A proline in an exposed loop, between a tyrosine and an aspartate, marks this site on dihydroneopterin aldolase from Alphaproteobacteria. A nearby helix and strands complete the surface, and the binder is a 68-residue helical miniprotein.

Target sequence: MADLIIRLEELEITMFLGIHDFERARMQRVLVSAEITVTGTDWQAGRFFDYDRVAEFIRSFNGSRIDTQEELVSRIHAFVHGLDGVAHAAISSKKPDVYPDAKAVGVVLRG

Starting binder: GPITPDERERVERFAEHPERFDFALQKPNGPDIAIRFLERLRRAGATGRLAEQVEFLLRYAREAKAAQ

This is the structural model for those sequences.
């Protein structure tokens, strides 16, 4: 049986993320990506993985406060694995505005 | 080295959204880091709109440094 990989690329949310004073004081853009390996779906028969649920869960962090990128991706990873048919997920977050001389600072959780 | 597409896009977005640049400047040594980066882009031959954006952000970062 072939595996299907669902990719959600750089969904933007705005939240308090980080332990530094400036990160605690102001929300910042956070880009979240997911790569989800799904088994047991039958998309030819209309049984799809509902990636809208993943997107809405990620959007639910808008305006929230989380101390670390590790905790953020861990919560998303756990949510994704709670959905039917998930064999593997790679969840990443990026902070594109922390360093003026770098594209982003990010974390990836795979499992 | 040469100015990359990612660097050009980053400068453009900071110039269009100064509040994001201000966020980056709040990090300790943020103004110094920003000035060093932008001066490198100037030396690498930024021209046209990119040069205007680099000069705008340099003024902004230097003012932020002076206020510290």
């Amino acid at each position: 049986m072939a595996d299907l990989i669902i990719r959600l690329e750089e969904l933007e949310i705005t939240m308090f993320l980080g332990i530094h004073d400036f990160e605690r004081a102001r929300m910042q853009r956070v880009l979240v990506s997911a790569e989800i390996t799904v088994t047991g779906t039958d998309w030819q028969a209309g049984r799809f993985f509902d990636y809208d649920r993943v997107a809405e869960f990620i959007r639910s962090f808008n305006g929230s406060r989380i101390d670390t990128q590790e905790e953020l991706v861990s919560r998303i990873h756990a949510f994704v694995h709670g959905l039917d048919g998930v064999a593997h997920a790679a969840i990443s977050s990026k902070k594109p505005d922390v360093y003026p001389d770098a594209k982003a600072v990010g974390v990836v959780l795979r499992g | 080295g040469p100015i990359t597409p990612d660097e050009r896009e980053r400068v453009e977005r900071f110039a269009e959204h100064p509040e994001r640049f201000d966020f980056a400047l709040q990090k300790p040594n943020g103004p110094d880091i920003a000035i060093r980066f932008l001066e490198r882009l100037r030396r690498a031959g930024a021209t046209g709109r990119l040069a205007e954006q680099v000069e705008f952000l340099l003024r902004y970062a230097r003012e932020a440094k002076a206020a510290q």

All structures and effects here are computed predictions, not measurements. Each variant edits the baseline, meaning the best design so far, and is compared with it.

True or false: the K27R/A34L/F37M variant would outperform the baseline in binding. False, it is predicted to underperform. In the baseline, the binder's loop residue Lys27 lies against target Phe22 and Tyr99, while Ala34 and Phe37, in its third helix, meet target Pro100 and Asp101. The variant cannot be placed reliably, and no single edit can be blamed.

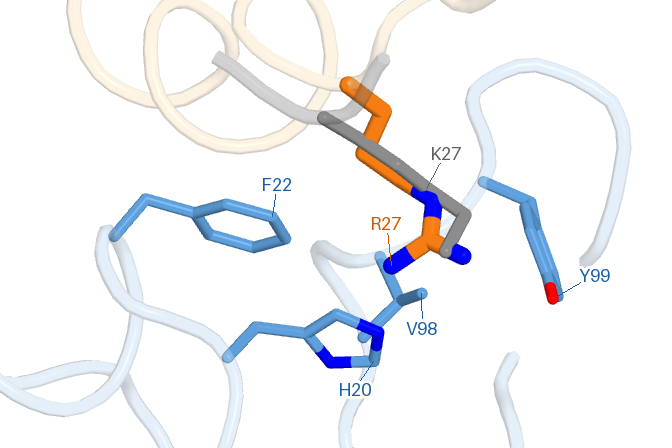
K27R beside target Phe22, Val98 and Tyr99, with the old side chain gray, the new one orange and target residues blue. Only one of the repeated predictions is pictured each time, with dashes for its possible hydrogen bonds; the description keeps to bonds found in a majority of the models.

D22N/A24R/K27R: keep or toss? Toss; predicted binding worsens. Binder Asp22 gives up the charge behind its salt bridge to target Arg26, and a long arginine replaces the small Ala24 against target Pro100. Either could be costly, but with Lys27 also changed and the pose uncertain, the cause stays open.

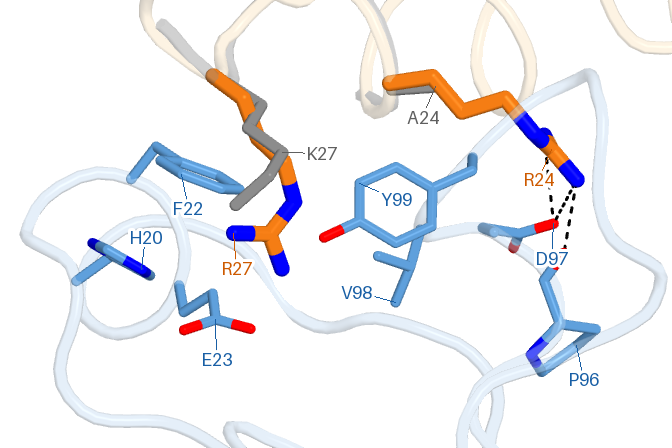
A24R and K27R with target Phe22, Glu23, Asp97 and Tyr99.

Does R20K loosen the binder's hold? Yes, the modelled hold is reduced. Arg20, in the binder's second helix, rests on target Asp97 and Arg29, despite sharing the latter's charge. Lysine keeps that charge but lacks the flat guanidinium group, and no dependable pose emerges to explain the loss.

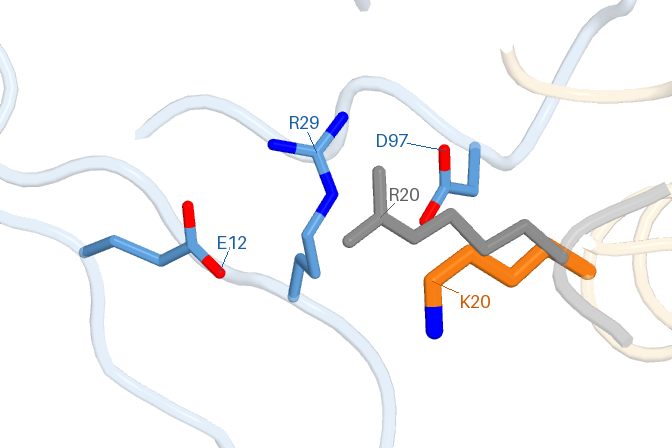
R20K with target Glu12, Arg29 and Asp97.

What does F23V/A34F do to complex formation? It is predicted to be disfavoured. Binder Phe23 ordinarily nestles among target Phe22, Glu23, Arg26, Gln28 and Asp97. Valine could leave that space underfilled, while phenylalanine at binder position 34 could crowd target Pro100. The model settles on no clear arrangement, so both ideas are inferences.

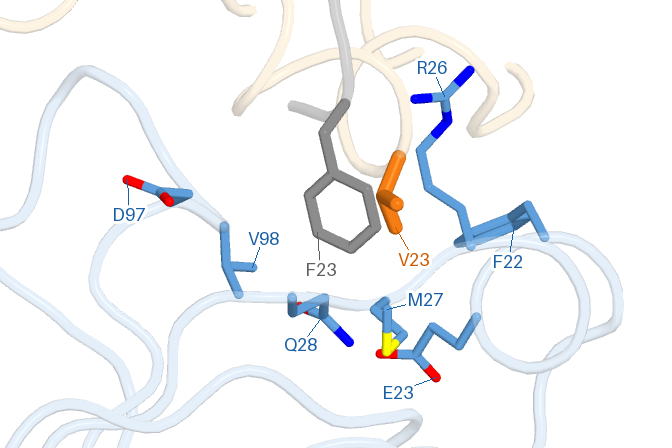
F23V with target Phe22, Glu23, Arg26, Gln28 and Asp97.

Would A34L make the binder better? Probably not; it looks worse in the prediction. This edit alone leaves the docking uncertain. Binder Ala34 touches target Pro100 with just a methyl group, and since every variant with a larger residue here falls behind, room is probably limited.

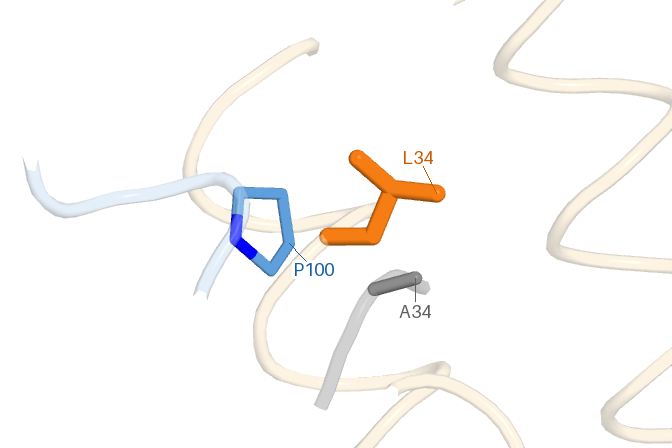
A34L with target Pro100.

Does R20N hurt binding? No, computed binding is essentially unchanged. The binder's neutral Asn20 still touches target Asp97 but leaves Arg29, which binder Arg13 now approaches. One close pairing of positive charges replaces another, which may explain the tie. The baseline keeps Arg20.

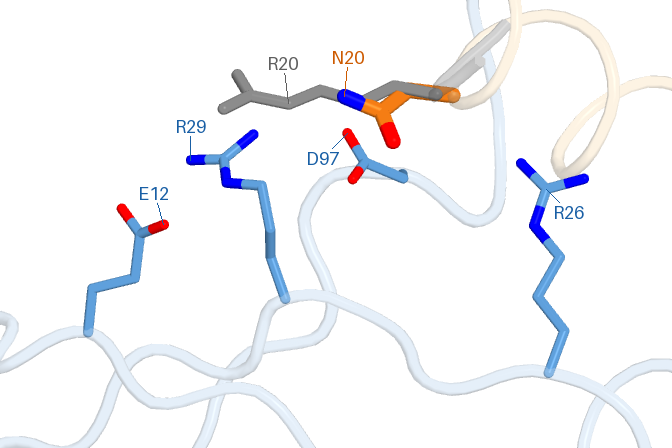
R20N with target Glu12, Arg26, Arg29 and Asp97.

True or false: D22E would outperform the baseline. False, the two are predicted to tie. The longer Glu22, in the binder's second helix, makes no lasting contact, so the salt bridge to target Arg26 disappears. Binder Asp6 also leaves target Lys103. Neither contact seems essential, and the baseline stands.

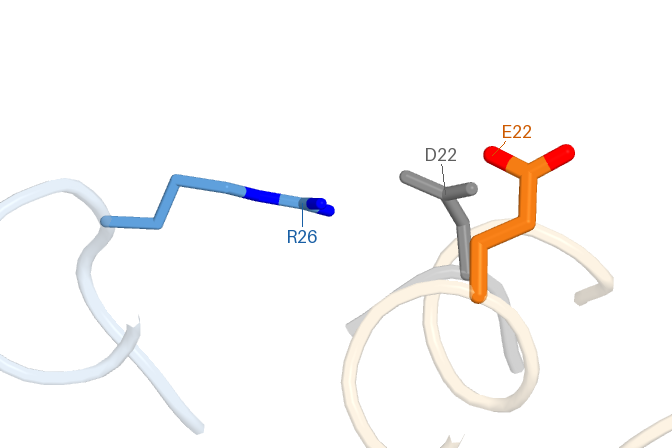
D22E with target Arg26.

D6K/R20H/F37Y: keep or toss? Toss; binding is expected to worsen. Replacing Asp6 in the binder's first helix puts a positive charge where target Lys103 sits. Histidine shortens binder residue 20, and tyrosine adds a hydroxyl to the ring facing target Asp101. Charge repulsion is plausible, but there is no trustworthy pose to separate these effects.

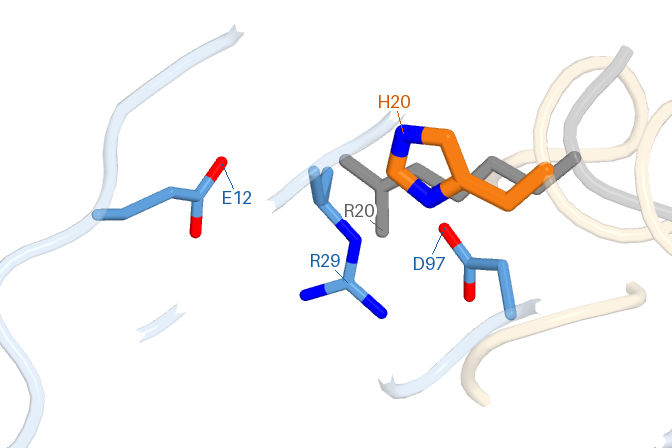
R20H with target Glu12, Arg29 and Asp97.

Does R20L weaken the hold on the target? Yes, it is predicted to. Leucine offers only hydrocarbon to target Arg29 and Asp97, and the binder's placement becomes doubtful. Asparagine is tolerated here, so removing the positive charge is unlikely to be the whole cause; leucine may simply suit these charged neighbours poorly.

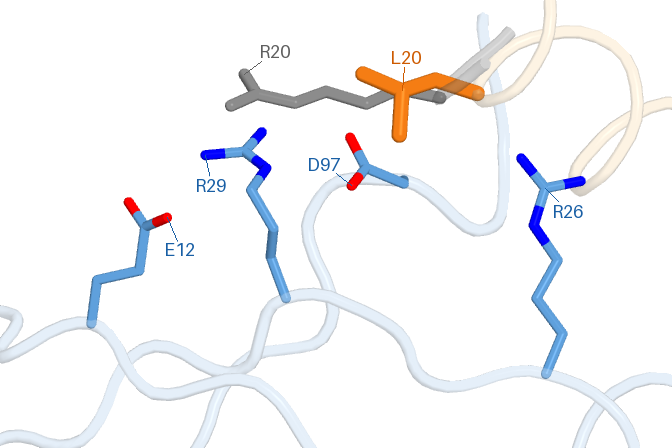
R20L with target Glu12, Arg26, Arg29 and Asp97.

How does K27R affect complex formation? It is predicted to be strongly favoured. Binder Arg27 keeps lysine's packing against target Phe22 and Tyr99, and adds hydrogen bonds to Tyr99 and the backbone of Val98. Binder Phe23 also reaches target Val98. The guanidinium group appears well suited to lying among aromatic rings while donating hydrogen bonds, a benefit that its companion edits evidently masked earlier. This variant becomes the baseline.

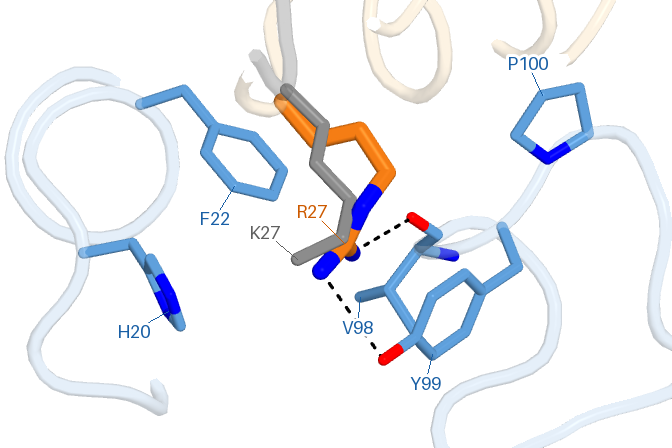
K27R with target Phe22, Val98, Tyr99 and Pro100.

Would R10W/F23R/R27S make the binder better? Probably not; its predicted binding looks far worse. The edits remove binder Arg10, which hydrogen-bonds to the backbone of target Ala102, along with the well-surrounded Phe23 ring and the Arg27 guanidinium. With these anchors changed together, no convincing complex is found, and their shares of the loss are unknown.

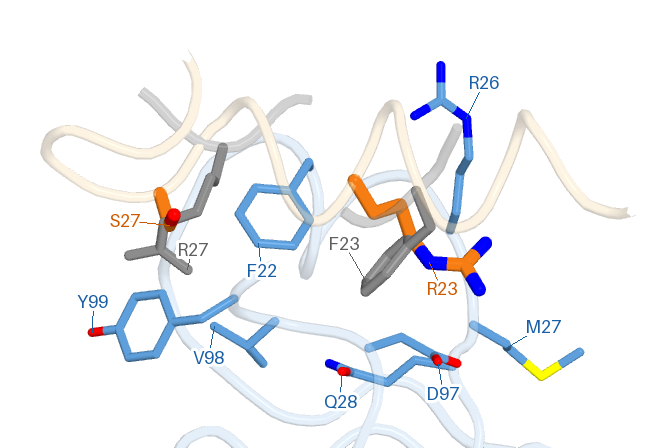
F23R and R27S with target Phe22, Arg26, Asp97, Val98 and Tyr99.

Does R20D hurt binding? Yes, in the model it does. Binder Asp20 sits against target Asp97, negative beside negative, and loses touch with Arg29, against which binder Arg13 now packs. In this setting the aspartate seems to meet repulsion without gaining a compensating salt bridge.

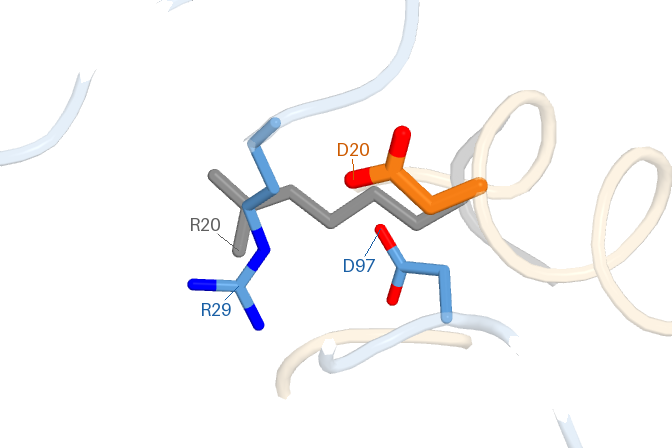
R20D with target Arg29 and Asp97.

True or false: F37H would outperform the baseline. False, it is predicted to underperform by a wide margin. Binder His37 still meets target Asp101, but contacts slip elsewhere: binder Arg10 and Arg27 lose their hydrogen bonds to target Ala102 and Tyr99 respectively, and binder Phe23 leaves target Val98. The larger, nonpolar phenyl ring may help seat the whole binder.

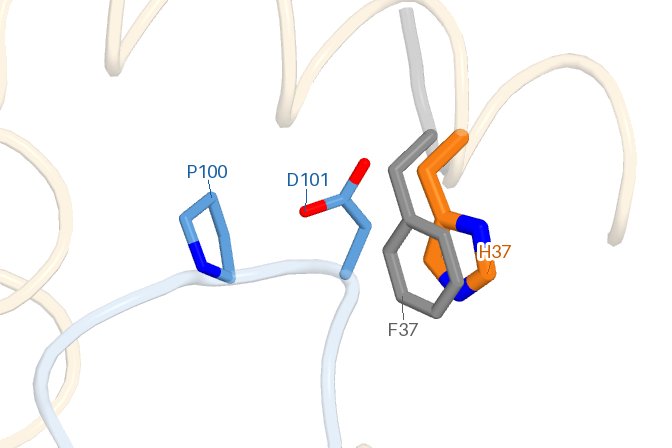
F37H with target Pro100 and Asp101.

R10K/F14Y: keep or toss? Keep; predicted binding improves. Both edits lie in the binder's first helix. Where Arg10 hydrogen-bonded only to the backbone of target Ala102, Lys10 also reaches the backbones of Pro96 and Tyr99 and packs on Pro100. Its compact ammonium group may fit well among the loop's carbonyls. Binder residue 14 trades packing on target Pro100 for a hydrogen bond to Asp97, while binder Arg20 leaves Asp97. The edits share the credit and both join the baseline.

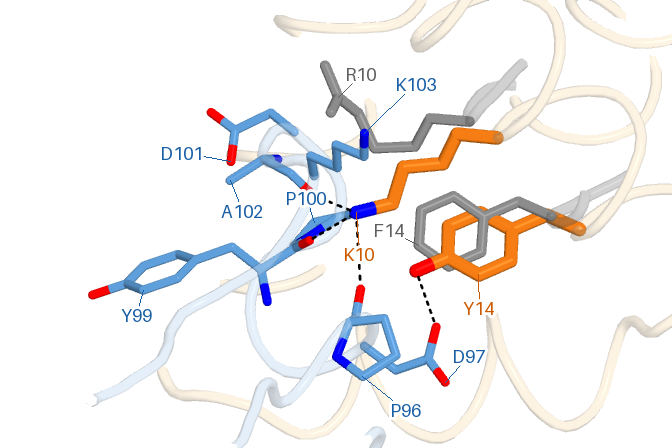
R10K and F14Y with target Pro96, Asp97, Tyr99, Pro100 and Ala102.

Does Q26G/I33V reduce the binder's hold? Yes, the computed hold drops sharply. Binder Gln26 leaned on target Phe22, which glycine only grazes. In the third helix, Ile33 spanned target Pro100 and Asp101, whereas the shorter valine reaches only Pro100. Binder Lys10 stops packing on target Ala102, and binder Arg27 trades its hydrogen bond to the target's Val98 backbone for simple packing. Either trimmed side chain could be responsible.

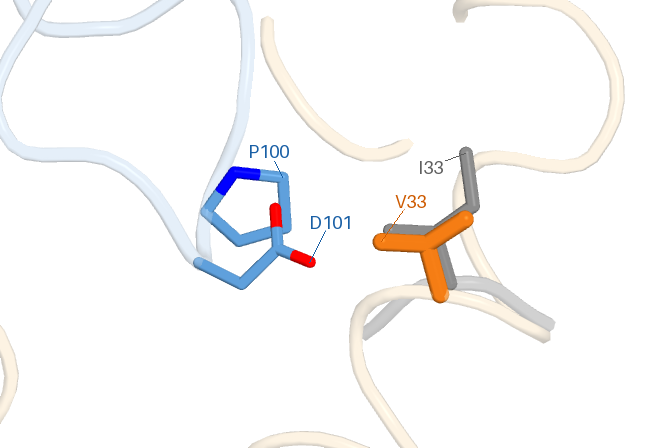
I33V with target Pro100 and Asp101.

What does E19D/I33V do to complex formation? It is predicted to be disfavoured. Binder Glu19 had no lasting contact, and Asp19 gains a backbone hydrogen bond with target Arg26. Binder Val33, however, now touches target Asp101 and misses Pro100, while binder Arg27 gains packing on target Val98 but loses its hydrogen bond to Tyr99. Valine again seems too short to cover both of isoleucine's partners.

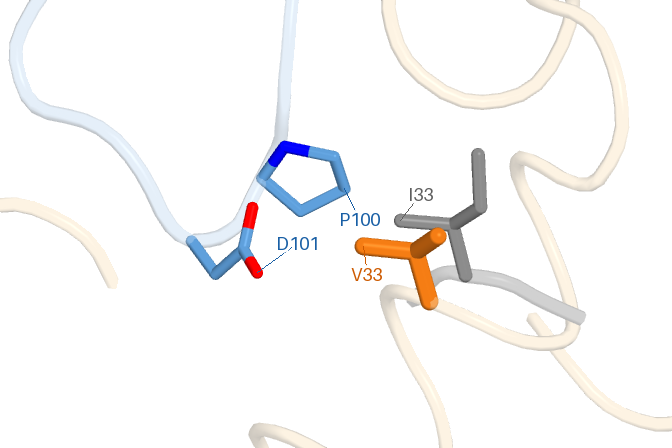
I33V with target Pro100 and Asp101.

Would E16D/Q26G/I33V make the binder better? Probably not; the prediction looks much worse. Binder Glu16, in the first helix, has no regular target partner, and the other edits again trim side chains facing target Phe22 and Pro100. The pose is too uncertain to interpret. Every variant with Val33 loses ground, which casts suspicion on that edit without isolating it.

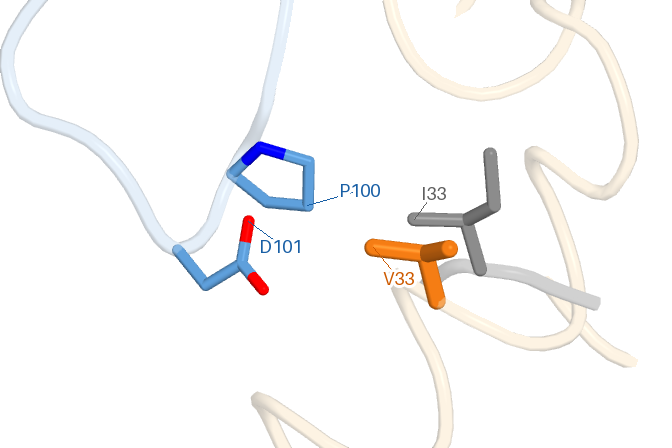
I33V with target Pro100 and Asp101.

Does K10M/F21L/R27S hurt binding? Yes, it is predicted to. Binder Met10 rests on target Asp101, Ala102 and Lys103 but cannot donate lysine's hydrogen bonds. Binder Ser27 keeps contact with target Phe22 alone, and binder residue 21 only brushes target Pro100 before and after. New hydrogen bonds from binder Tyr14 and Ala24 to the backbones of target Pro96 and Asp97 apparently fail to make up for the lost ones.

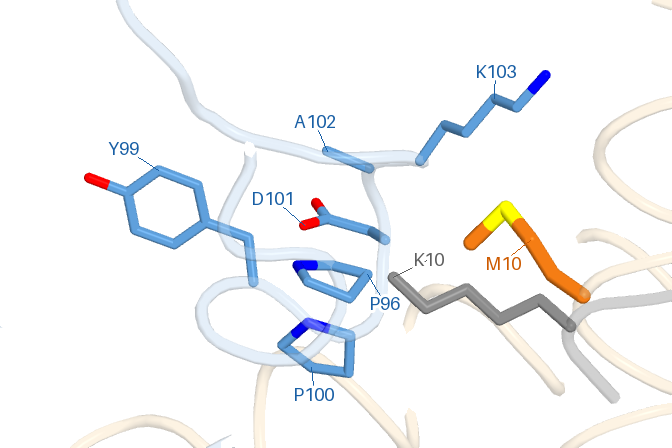
K10M with target Pro96, Tyr99, Pro100, Asp101, Ala102 and Lys103.

True or false: R8A/R20D/Q26G would outperform the baseline. True, it is predicted to, and it becomes the new baseline. Binder residue 8 has no steady target contact in either form, and Gly26 gives up most of the contact with target Phe22. Binder Asp20 is still near target Asp97, but this time forms a salt bridge with Arg29. Binder Arg13 pairs with target Glu12, though it also nears Arg29. Binder Lys10 adds a hydrogen bond to the target's Pro100 backbone while ceasing to pack on Ala102, and binder Arg27 loses its hydrogen bond to target Tyr99. The salt bridges may explain the gain, but R20D alone was unfavourable on an earlier baseline, so its value probably depends on the surrounding residues.

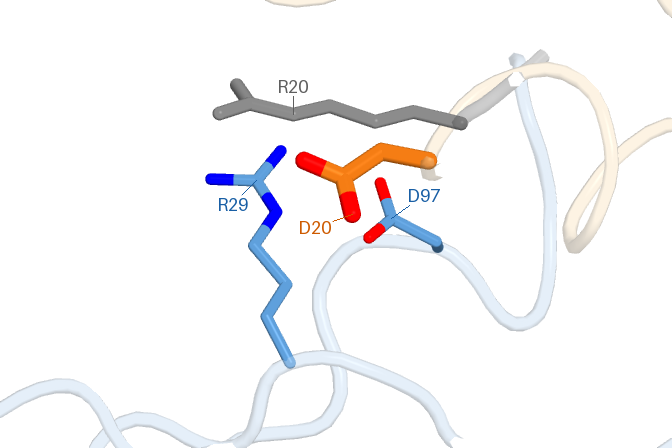
R20D with target Arg29 and Asp97.

This last variant is the overall best. It carries R8A/R10K/F14Y/R20D/Q26G/K27R, has a confidently modelled interface, and is predicted to bind far better than the starting design.

Final binder: GPITPDEAEKVERYAEHPEDFDFALGRPNGPDIAIRFLERLRRAGATGRLAEQVEFLLRYAREAKAAQ

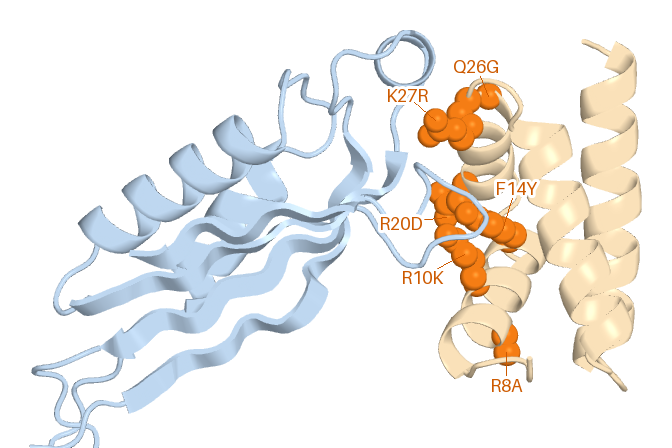
The final complex, with the target pale blue, the binder pale orange and side chains that differ from the start as orange spheres.

The predictions favour a binder that grips the target loop from Pro96 to Lys103 with both hydrogen bonds and close packing. Arginine at binder position 27 has the clearest support, lying against target Phe22 and Tyr99 and bonding to the Val98 backbone. Lysine at 10 and tyrosine at 14 are favoured as a pair, offering donors to the loop's backbone and to Asp97.

For packing, the models favour keeping binder Phe23 between the target's helix and loop, small alanines at 24 and 34 against target Pro100, Ile33 across Pro100 and Asp101, and Phe37 against Asp101. At the edges, binder Asp6, Arg13 and Asp20 pair with target Lys103, Glu12 and Arg29 respectively, though Asp20 appears useful only where it reaches Arg29.

The predictions argue against leucine at binder position 34, histidine at 37, and lysine or leucine at 20. Less directly, since these edits come only in combinations, they also discourage shortening Ile33, replacing Phe23, or removing the hydrogen-bond donors at 10 and the long side chain at 27.